The target is the DUF6894 domain-containing protein from Rhizobium radiobacter: MPRYFFHVRDAEGLSVDTEGAMLSDDERACIEAVQAAREMLAEKILKNEVVDGAEFEVVRGDGVLVAKIPLKSVVRFE
The binder is a nanobody, numbered here sequentially along its chain, and it starts as: QVQLVETGGGLVQPGGSLRLSCTASGFTGNAAPYTWYRQAPGKQRELVAVILTYNDETNYTDSVRGRFTISRDNTKNMVYLQMNSLKPEDTAVYYCNVNGDDSWGQGTQVTVSS

Computed backbone of the complex, before any changes:
């Protein structure tokens, strides 16, 4: 199983995930990233914190950028 | 199986410089991330520096920012740590790691004393 890294970029810079997670494929990694983004957004809302355009950057263990997932993109506000 | 060999450590005076090298083998392609850790006697291993292969972005723990520089040579599967303005508190065994792998090398001892 490939290892995927879930880095968080915000206005202060990049918080690097040095551990990663073993996942079956890129699709699973994107699903996990969306879930992680929802959890982080929920935590920011509970703490009355600014989201500030934060995003997850999903990188596969061979160095390929798989996806960028803005926290704002994982919630609907119609 | 990932194998890691750290070299370049030694005894230096405060204000001195050292360049550490890490050779990583047993994996294919670009590892992401490459990291340096250090462990002083009686302390937990702590992150020192990281470089990401997909954009070459680097990050450092606050105590070494501006003094240490991580770099890599992708063609040789090597990562480096340039350590300038060394202080006694930098004394530790330094370890590299790739891709968050559970494998660790023997490390290289850095000792900074008068």
């Amino acid at each position: 199983m490939p290892r995927y890294f879930f880095h968080v970029r915000d206005a202060e810079g990049l918080s690097v995930d040095t551990e990663g997670a073993m996942l079956s494929d890129d699709e699973r990694a994107c699903i996990e990233a969306v879930q992680a983004a929802r959890e982080m957004l929920a935590e920011k809302i509970l703490k009355n914190e600014v989201v500030d355009g934060a995003e997850f950057e999903v990188v596969r263990g061979d160095g390929v950028l798989v996806a960028k997932i803005p926290l704002k993109s994982v919630v609907r506000f119609e | 199986q990932v194998q890691l060999v750290e070299t370049g450590g030694g005894l230096v005076q405060p204000g001195g410089s050292l360049r550490l090298s890490c050779t990583a083998s047993g994996f294919t392609g670009n590892a992401a991330p490459y990291t340096w850790y250090r462990q002083a006697p009686g302390k937990q291993r702590e992150l020192v520096a990281v470089i990401l292969t997909y954009n070459d972005e680097t990050n450092y723990t606050d105590s070494v920012r501006g003094r240490f520089t991580i770099s890599r040579d992708n063609t040789k599967n090597m990562v480096y740590l340039q350590m300038n303005s060394l202080k006694p508190e930098d004394t530790a065994v330094y370890y590299c790691n790739v891709n968050g792998d559970d494998s660790w090398g023997q490390g290289t001892q850095v000792t900074v004393s008068s």
Every structure and every change in binding described here is computed by a structure prediction model, not measured at the bench.

With V50I, the binder may well bind the target less avidly; the predicted drop is a plain one. Position 50 sits in CDR2, the second of the nanobody's three binding loops, and in the template its valine rests against the target's Val16. Isoleucine is just as greasy but slightly larger, and with it the model no longer settles on a placement it trusts. One plausible reading is that this spot has little room for the extra carbon. The template keeps Val50.

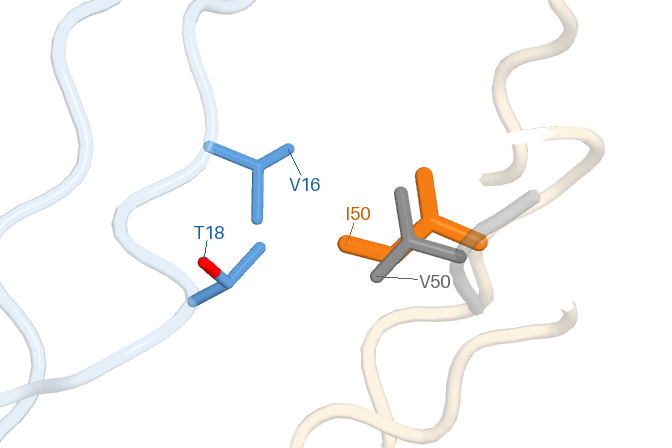
Close-up of V50I, with the old side chain in gray, the new one in orange, and the target's Val16 and Thr18 in blue. Here and below, any dashes link polar atoms that lie close in one sampled model; the text follows the consensus of the predictions, so the two can differ.

I'd call A31P neutral for binding the target, as far as the prediction can tell. Residue 31 is in CDR1, at the edge of the interface, where the template's alanine only just comes near the target's Gly61. Proline sits in much the same relation to that glycine, making no more of it than alanine does. A side chain with so little contact probably has little influence, whatever its shape. With no predicted gain, the edit is not carried forward.

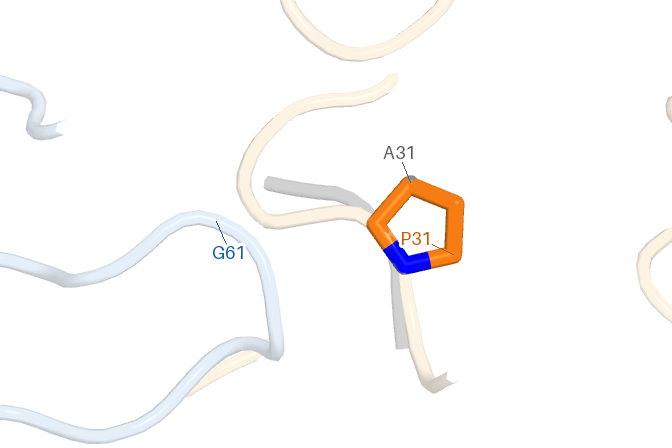
Close-up of A31P beside the target's Gly61.

Variant N99S on the binder; predicted affinity is plainly decreased relative to the template. Asn99 belongs to CDR3 and does several jobs at once: its backbone hydrogen-bonds to the target's Arg3, its side chain hydrogen-bonds to the backbone of Gly61, and it also lies against Phe5 and Gly61. Serine is polar too, but shorter, and the model gives no dependable placement for the variant. Perhaps serine is too short to do what asparagine does here. Asn99 stays.

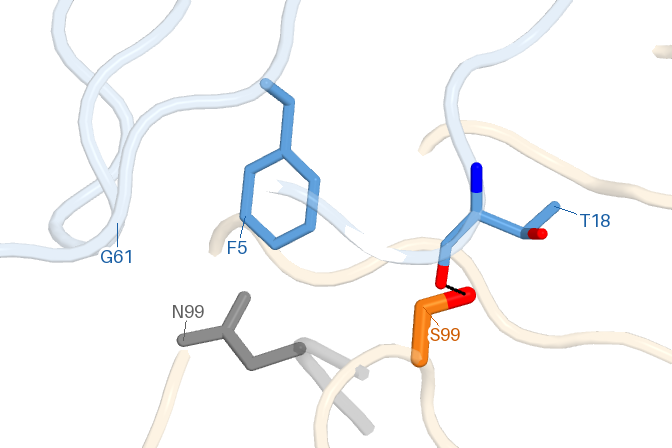
Close-up of N99S with the target's Phe5, Thr18 and Gly61.

Predicted affinity for the P33M variant goes up, and by a large margin. Position 33 is in CDR1, where the template's proline lies against the target's Phe5. Methionine keeps that contact and adds one with Thr18. The move has costs nearby: the binder's Thr35 and Tyr37 both let go of Thr18, and Leu52 comes away from Val16. A longer, flexible, greasy side chain probably covers more of this surface than a compact proline, and the model evidently rates the exchange as worthwhile. Met33 joins the template, and later edits are judged against it.

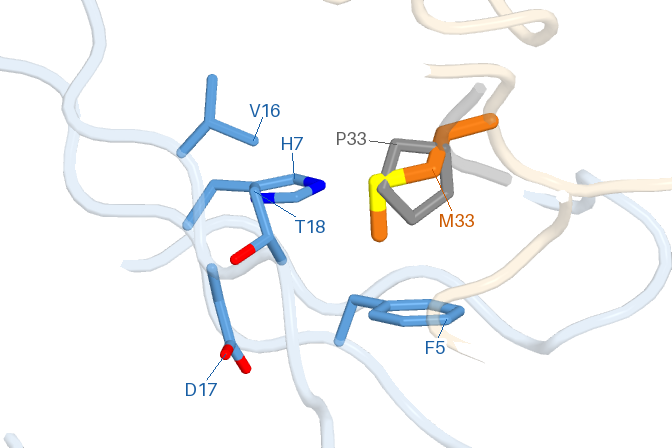
Close-up of P33M with the target's Phe5, His7, Val16, Asp17 and Thr18.

If A32H is engineered into this binder, the target is expected to find it a much looser partner. Ala32, next door in CDR1, nestles against the target's Phe5 and Gly61, and its backbone pairs with that of Gly61 through a hydrogen bond. With histidine, the model moves the binder to a different site, where His32 touches Asp26, Glu27 and Cys30 instead. A bulky ring may simply not fit where alanine did, which would cost the binder its original footing. Ala32 remains in the template.

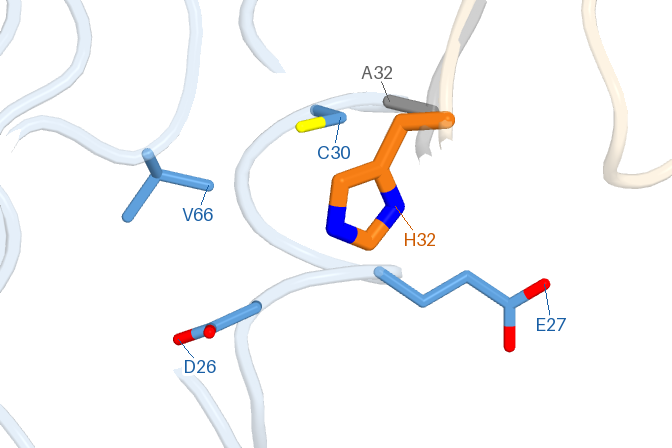
Close-up of A32H, with the old binder laid onto the new pose and the target's Asp26, Glu27, Cys30 and Val66 shown.

Scored the G100P variant; the predicted verdict is plainly detrimental. Gly100 is in CDR3, and in the template it merely skirts the target's Thr18. Proline makes more contact, touching Phe5 and Glu19, and elsewhere the binder's Leu52 regains Val16. Against that, the neighboring Asn99 loses its hold on Phe5. Proline is rigid, so it may be restricting a loop that needs to bend, though the contacts alone don't prove it. Gly100 is kept.

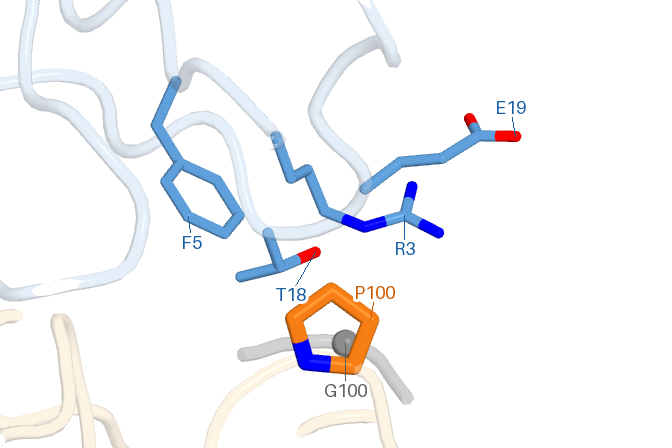
Close-up of G100P with the target's Arg3, Phe5, Thr18 and Glu19.

With L52I, the binder may well bind the target less avidly, again by a plain predicted margin. Leu52 is a CDR2 residue that lies against the target's His7. Isoleucine holds on to His7 and even reaches Val16, so on contacts alone the variant looks no poorer. The contacts therefore don't explain the result. The two side chains are equally greasy and equal in size, differing only in where they branch, so shape may matter here. The template keeps Leu52.

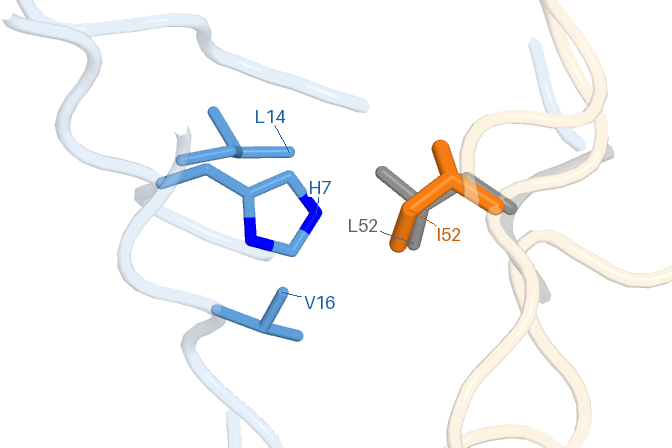
Close-up of L52I with the target's His7, Leu14 and Val16.

I'd call N99R a loser for binding the target, with a plain predicted drop. In the current template, Asn99 touches Phe5 and its side chain hydrogen-bonds to the backbone of Gly61. Arginine is far longer and carries a positive charge, yet it does no more than graze Phe5, Thr18, Glu19 and Gly61, with no hydrogen bond to any of them. The likely trouble is size: a side chain this long seems ill suited to the close work asparagine does. Asn99 stays once more.

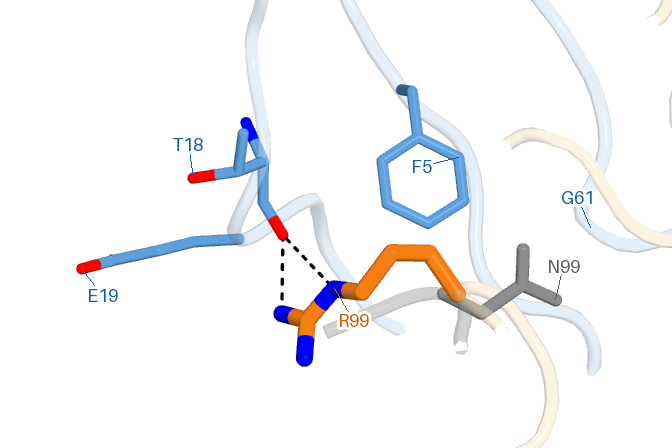
Close-up of N99R with the target's Phe5, Thr18, Glu19 and Gly61.

Variant Y54E on the binder; predicted affinity is greatly decreased relative to the template. Tyr54, in CDR2, offers both a ring and a hydroxyl: it packs against the target's Val59 and Leu65 and hydrogen-bonds to Arg9 and Glu57. Glutamate gives up the aromatic ring and brings a negative charge close to the target's own Glu57, where like charges would repel. The model finds no placement it can stand behind. Tyr54 is retained.

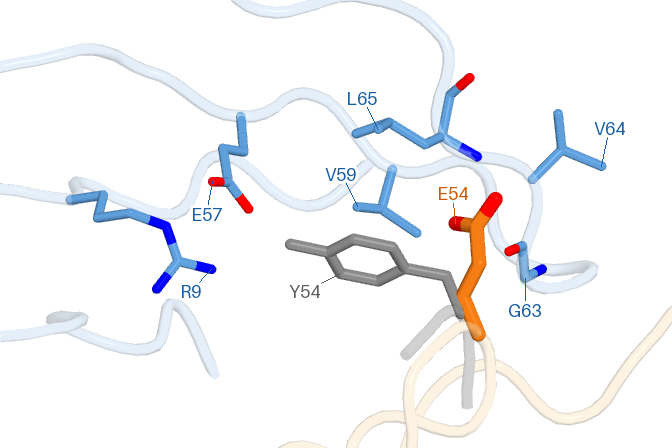
Close-up of Y54E, with the variant laid onto the earlier design's pose and the target's Arg9, Glu57, Val59, Gly63, Val64 and Leu65 shown.

Predicted affinity for the N59K variant goes up, by a plain margin. Asn59 is another CDR2 residue, and its side chain hydrogen-bonds to the backbone of the target's Leu14. Lysine's side chain makes the same bond, and no other contact changes. The contacts, then, don't say where the gain comes from. Lysine is longer and positively charged, which could help in ways they fail to show, but that is a guess. Lys59 enters the template alongside Met33.

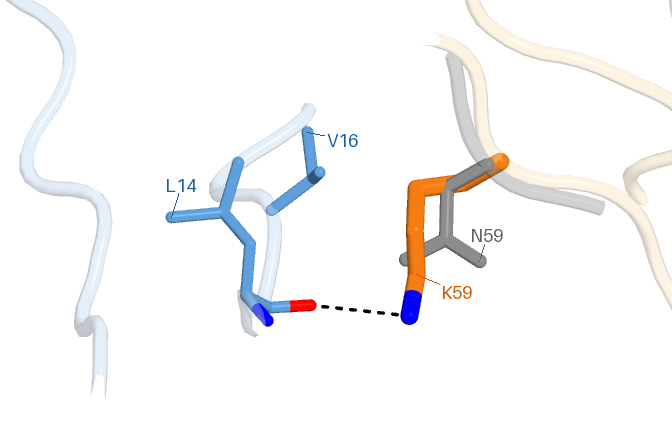
Close-up of N59K with the target's Leu14 and Val16.

If N99R is engineered into this updated binder, the target is expected to find it a looser partner, plainly so. This is the same substitution as before, now tried with Lys59 in place. Arginine fares better on paper this time: its backbone hydrogen-bonds to Arg3, it packs against Phe5, and its side chain hydrogen-bonds to the backbone of Thr18. What it lacks is asparagine's bond to the backbone of Gly61. Its length may carry the polar end past that glycine. Asn99 is kept again.

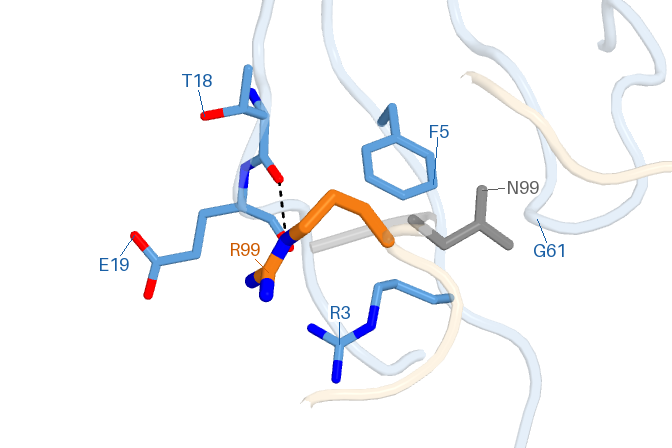
Close-up of N99R in the Lys59 background, with the target's Arg3, Phe5, Thr18, Glu19 and Gly61.

Scored the G100N variant; the predicted verdict is beneficial, by a plain margin. Glycine has no side chain to offer at this CDR3 position, and it scarcely meets Thr18. Asparagine packs against the target's Glu19 and its side chain hydrogen-bonds to that residue's backbone. Around it, Leu52 picks up Val16 and Lys59 settles against Leu14, while Tyr54 gives up its hydrogen bond to Arg9. A small polar side chain probably suits this spot because it can bond with exposed backbone. Asn100 joins Met33 and Lys59 in the template.

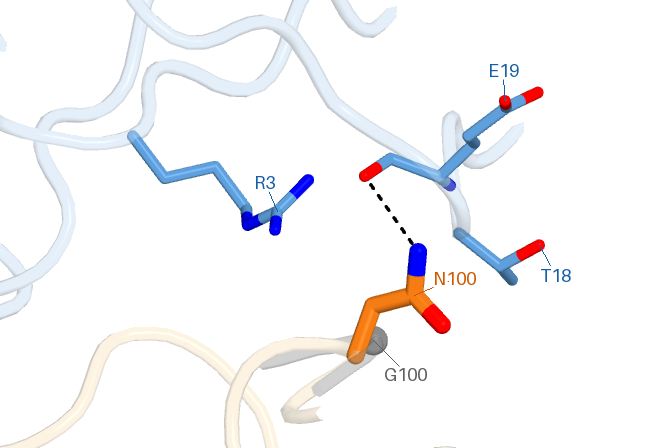
Close-up of G100N with the target's Arg3, Thr18 and Glu19.

With K59W, the binder may well bind the target far less avidly, according to the model. Lys59 now does more than it did on arrival: besides its hydrogen bond to the backbone of Leu14, it packs against Leu14 and Val16. Tryptophan keeps only the contact with Val16. Leu47 gains a touch on Thr18, but Leu52 loses Val16. Tryptophan is bulky and cannot easily replace lysine's flexible, charged reach, which may be why the swap costs so much. Lys59 stays.

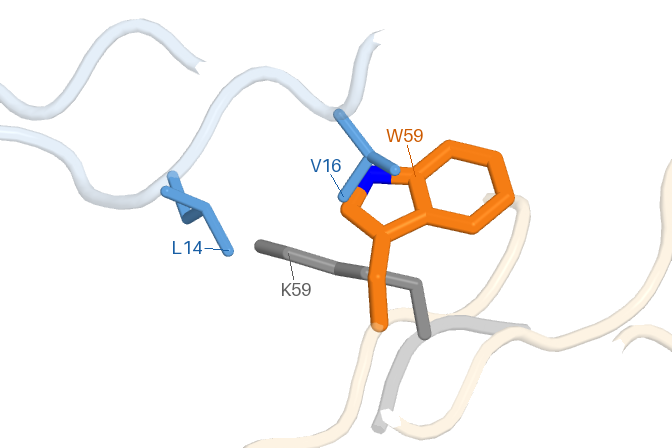
Close-up of K59W with the target's Leu14 and Val16.

I'd call A31L neutral for binding the target, on the model's evidence. Ala31 still lies at the fringe, only just within reach of the target's Gly61, Asp62 and Gly63. Leucine is larger and greasier but gets no closer to any of them, although the neighboring Asn30 comes to rest against Asp62. As with proline here, the side chain seems too far out to matter much. Ala31 remains in the template.

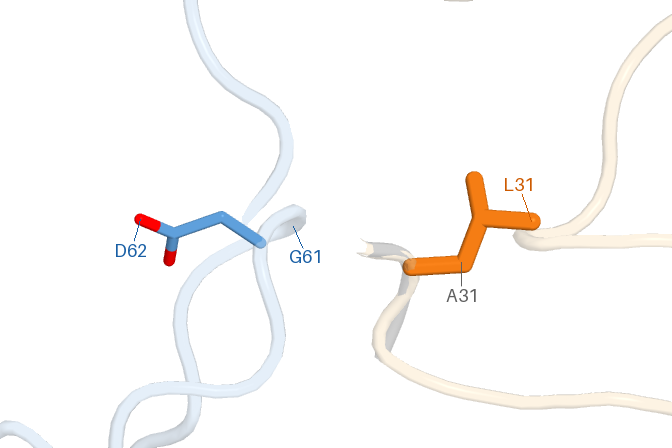
Close-up of A31L with the target's Gly61 and Asp62.

Variant N99V on the binder; predicted affinity is greatly decreased relative to the template. Asn99 has its full set of contacts here: the backbone bond to Arg3, the packing on Phe5, and the side-chain bond to the backbone of Gly61. Valine holds none of them steadily. The neighboring Asn100 also loses its bond to the backbone of Glu19, and Met33's new touch on Val16 doesn't make up for it. Valine has no polar group in its side chain, so it cannot replace the bond to Gly61. The template keeps Asn99.

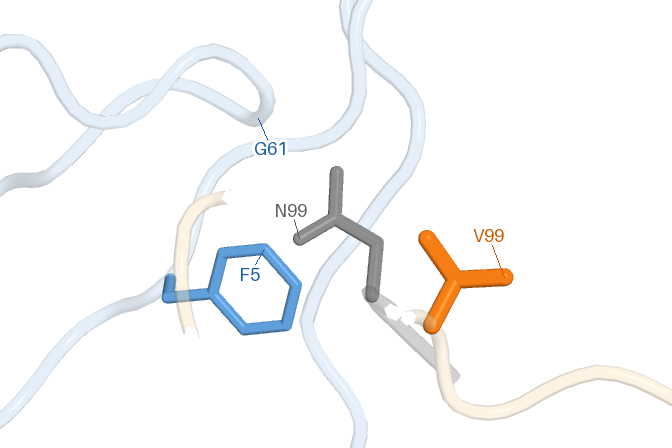
Close-up of N99V with the target's Phe5 and Gly61.

Predicted affinity for the L52W variant goes down, and steeply. Leu52 lies against both His7 and Val16 in the current template. Tryptophan is greasy too, but much larger, and the model can't place the variant with any confidence. The simplest inference is crowding, with a big double ring forced into a space that suits a medium-sized side chain. Leu52 stays.

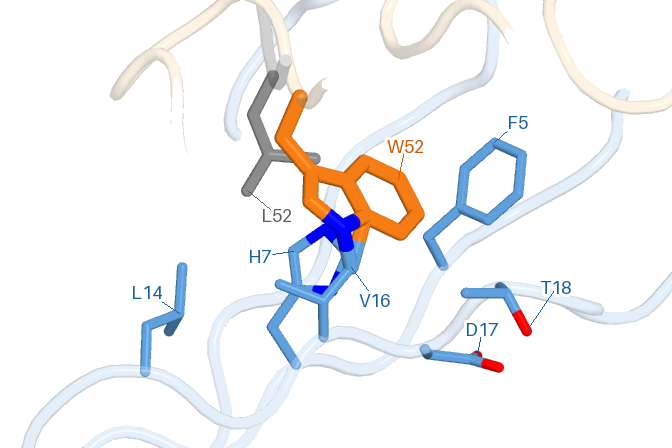
Close-up of L52W with the target's Phe5, His7, Leu14, Val16, Asp17 and Thr18.

If Y54N is engineered into this binder, the target is expected to find it a looser partner, by a plain margin. Tyr54 packs against Val59 and Leu65 and hydrogen-bonds to the target's Glu57. Asparagine is polar but short, and all that is left is a passing approach to Gly63. Losing the aromatic ring probably matters most, since nothing in asparagine can cover those two greasy residues. Tyr54 is retained.

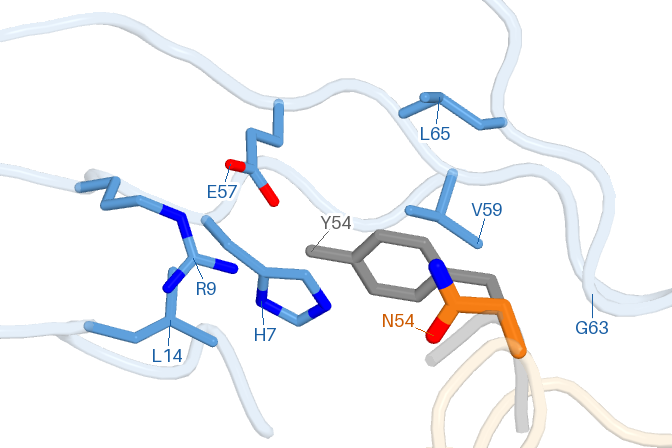
Close-up of Y54N with the target's His7, Arg9, Leu14, Glu57, Val59, Gly63 and Leu65.

The best design overall is therefore the template carrying P33M, N59K and G100N, which the model ranks far above the starting nanobody: QVQLVETGGGLVQPGGSLRLSCTASGFTGNAAMYTWYRQAPGKQRELVAVILTYNDETKYTDSVRGRFTISRDNTKNMVYLQMNSLKPEDTAVYYCNVNNDDSWGQGTQVTVSS

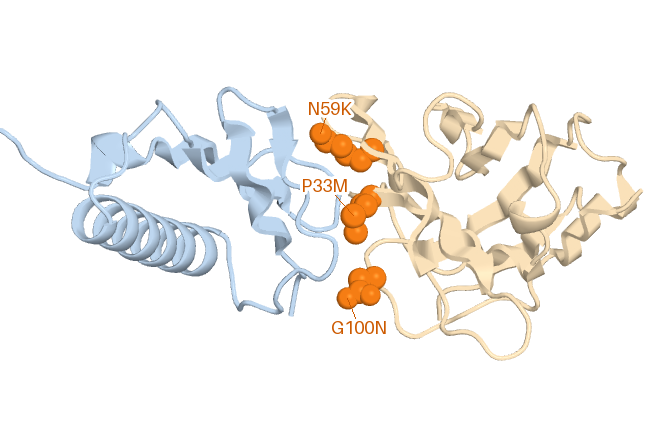
The whole final complex, with the target in pale blue, the binder in pale orange, and the side chains that differ from the start as orange spheres.

What does this target want from a binder? The predictions favor a mostly greasy center ringed by precise polar contacts. At position 33, a flexible, greasy methionine across Phe5 and Thr18 is preferred to proline. At 52, leucine beside His7 and Val16 does better than either isoleucine or tryptophan, and at 50, valine does better than isoleucine, so small changes of shape or size can be costly. Position 54 calls for tyrosine, whose ring covers Val59 and Leu65 while it bonds with the target's Glu57; an acidic or short side chain there is best avoided.

In CDR3, position 99 favors asparagine over everything tried: serine, valine and, twice, arginine. Position 100 favors asparagine over glycine, while proline fares worse than glycine. At 59, lysine is favored over asparagine and tryptophan, though its first gain remains unexplained. Position 32 appears to need something as small as alanine, since histidine sends the binder elsewhere. Position 31 tolerates proline or leucine but rewards neither. The binder's own Glu57, which forms a salt bridge with the target's Arg9, was never varied; keeping it is sensible, but its importance is untested even in prediction.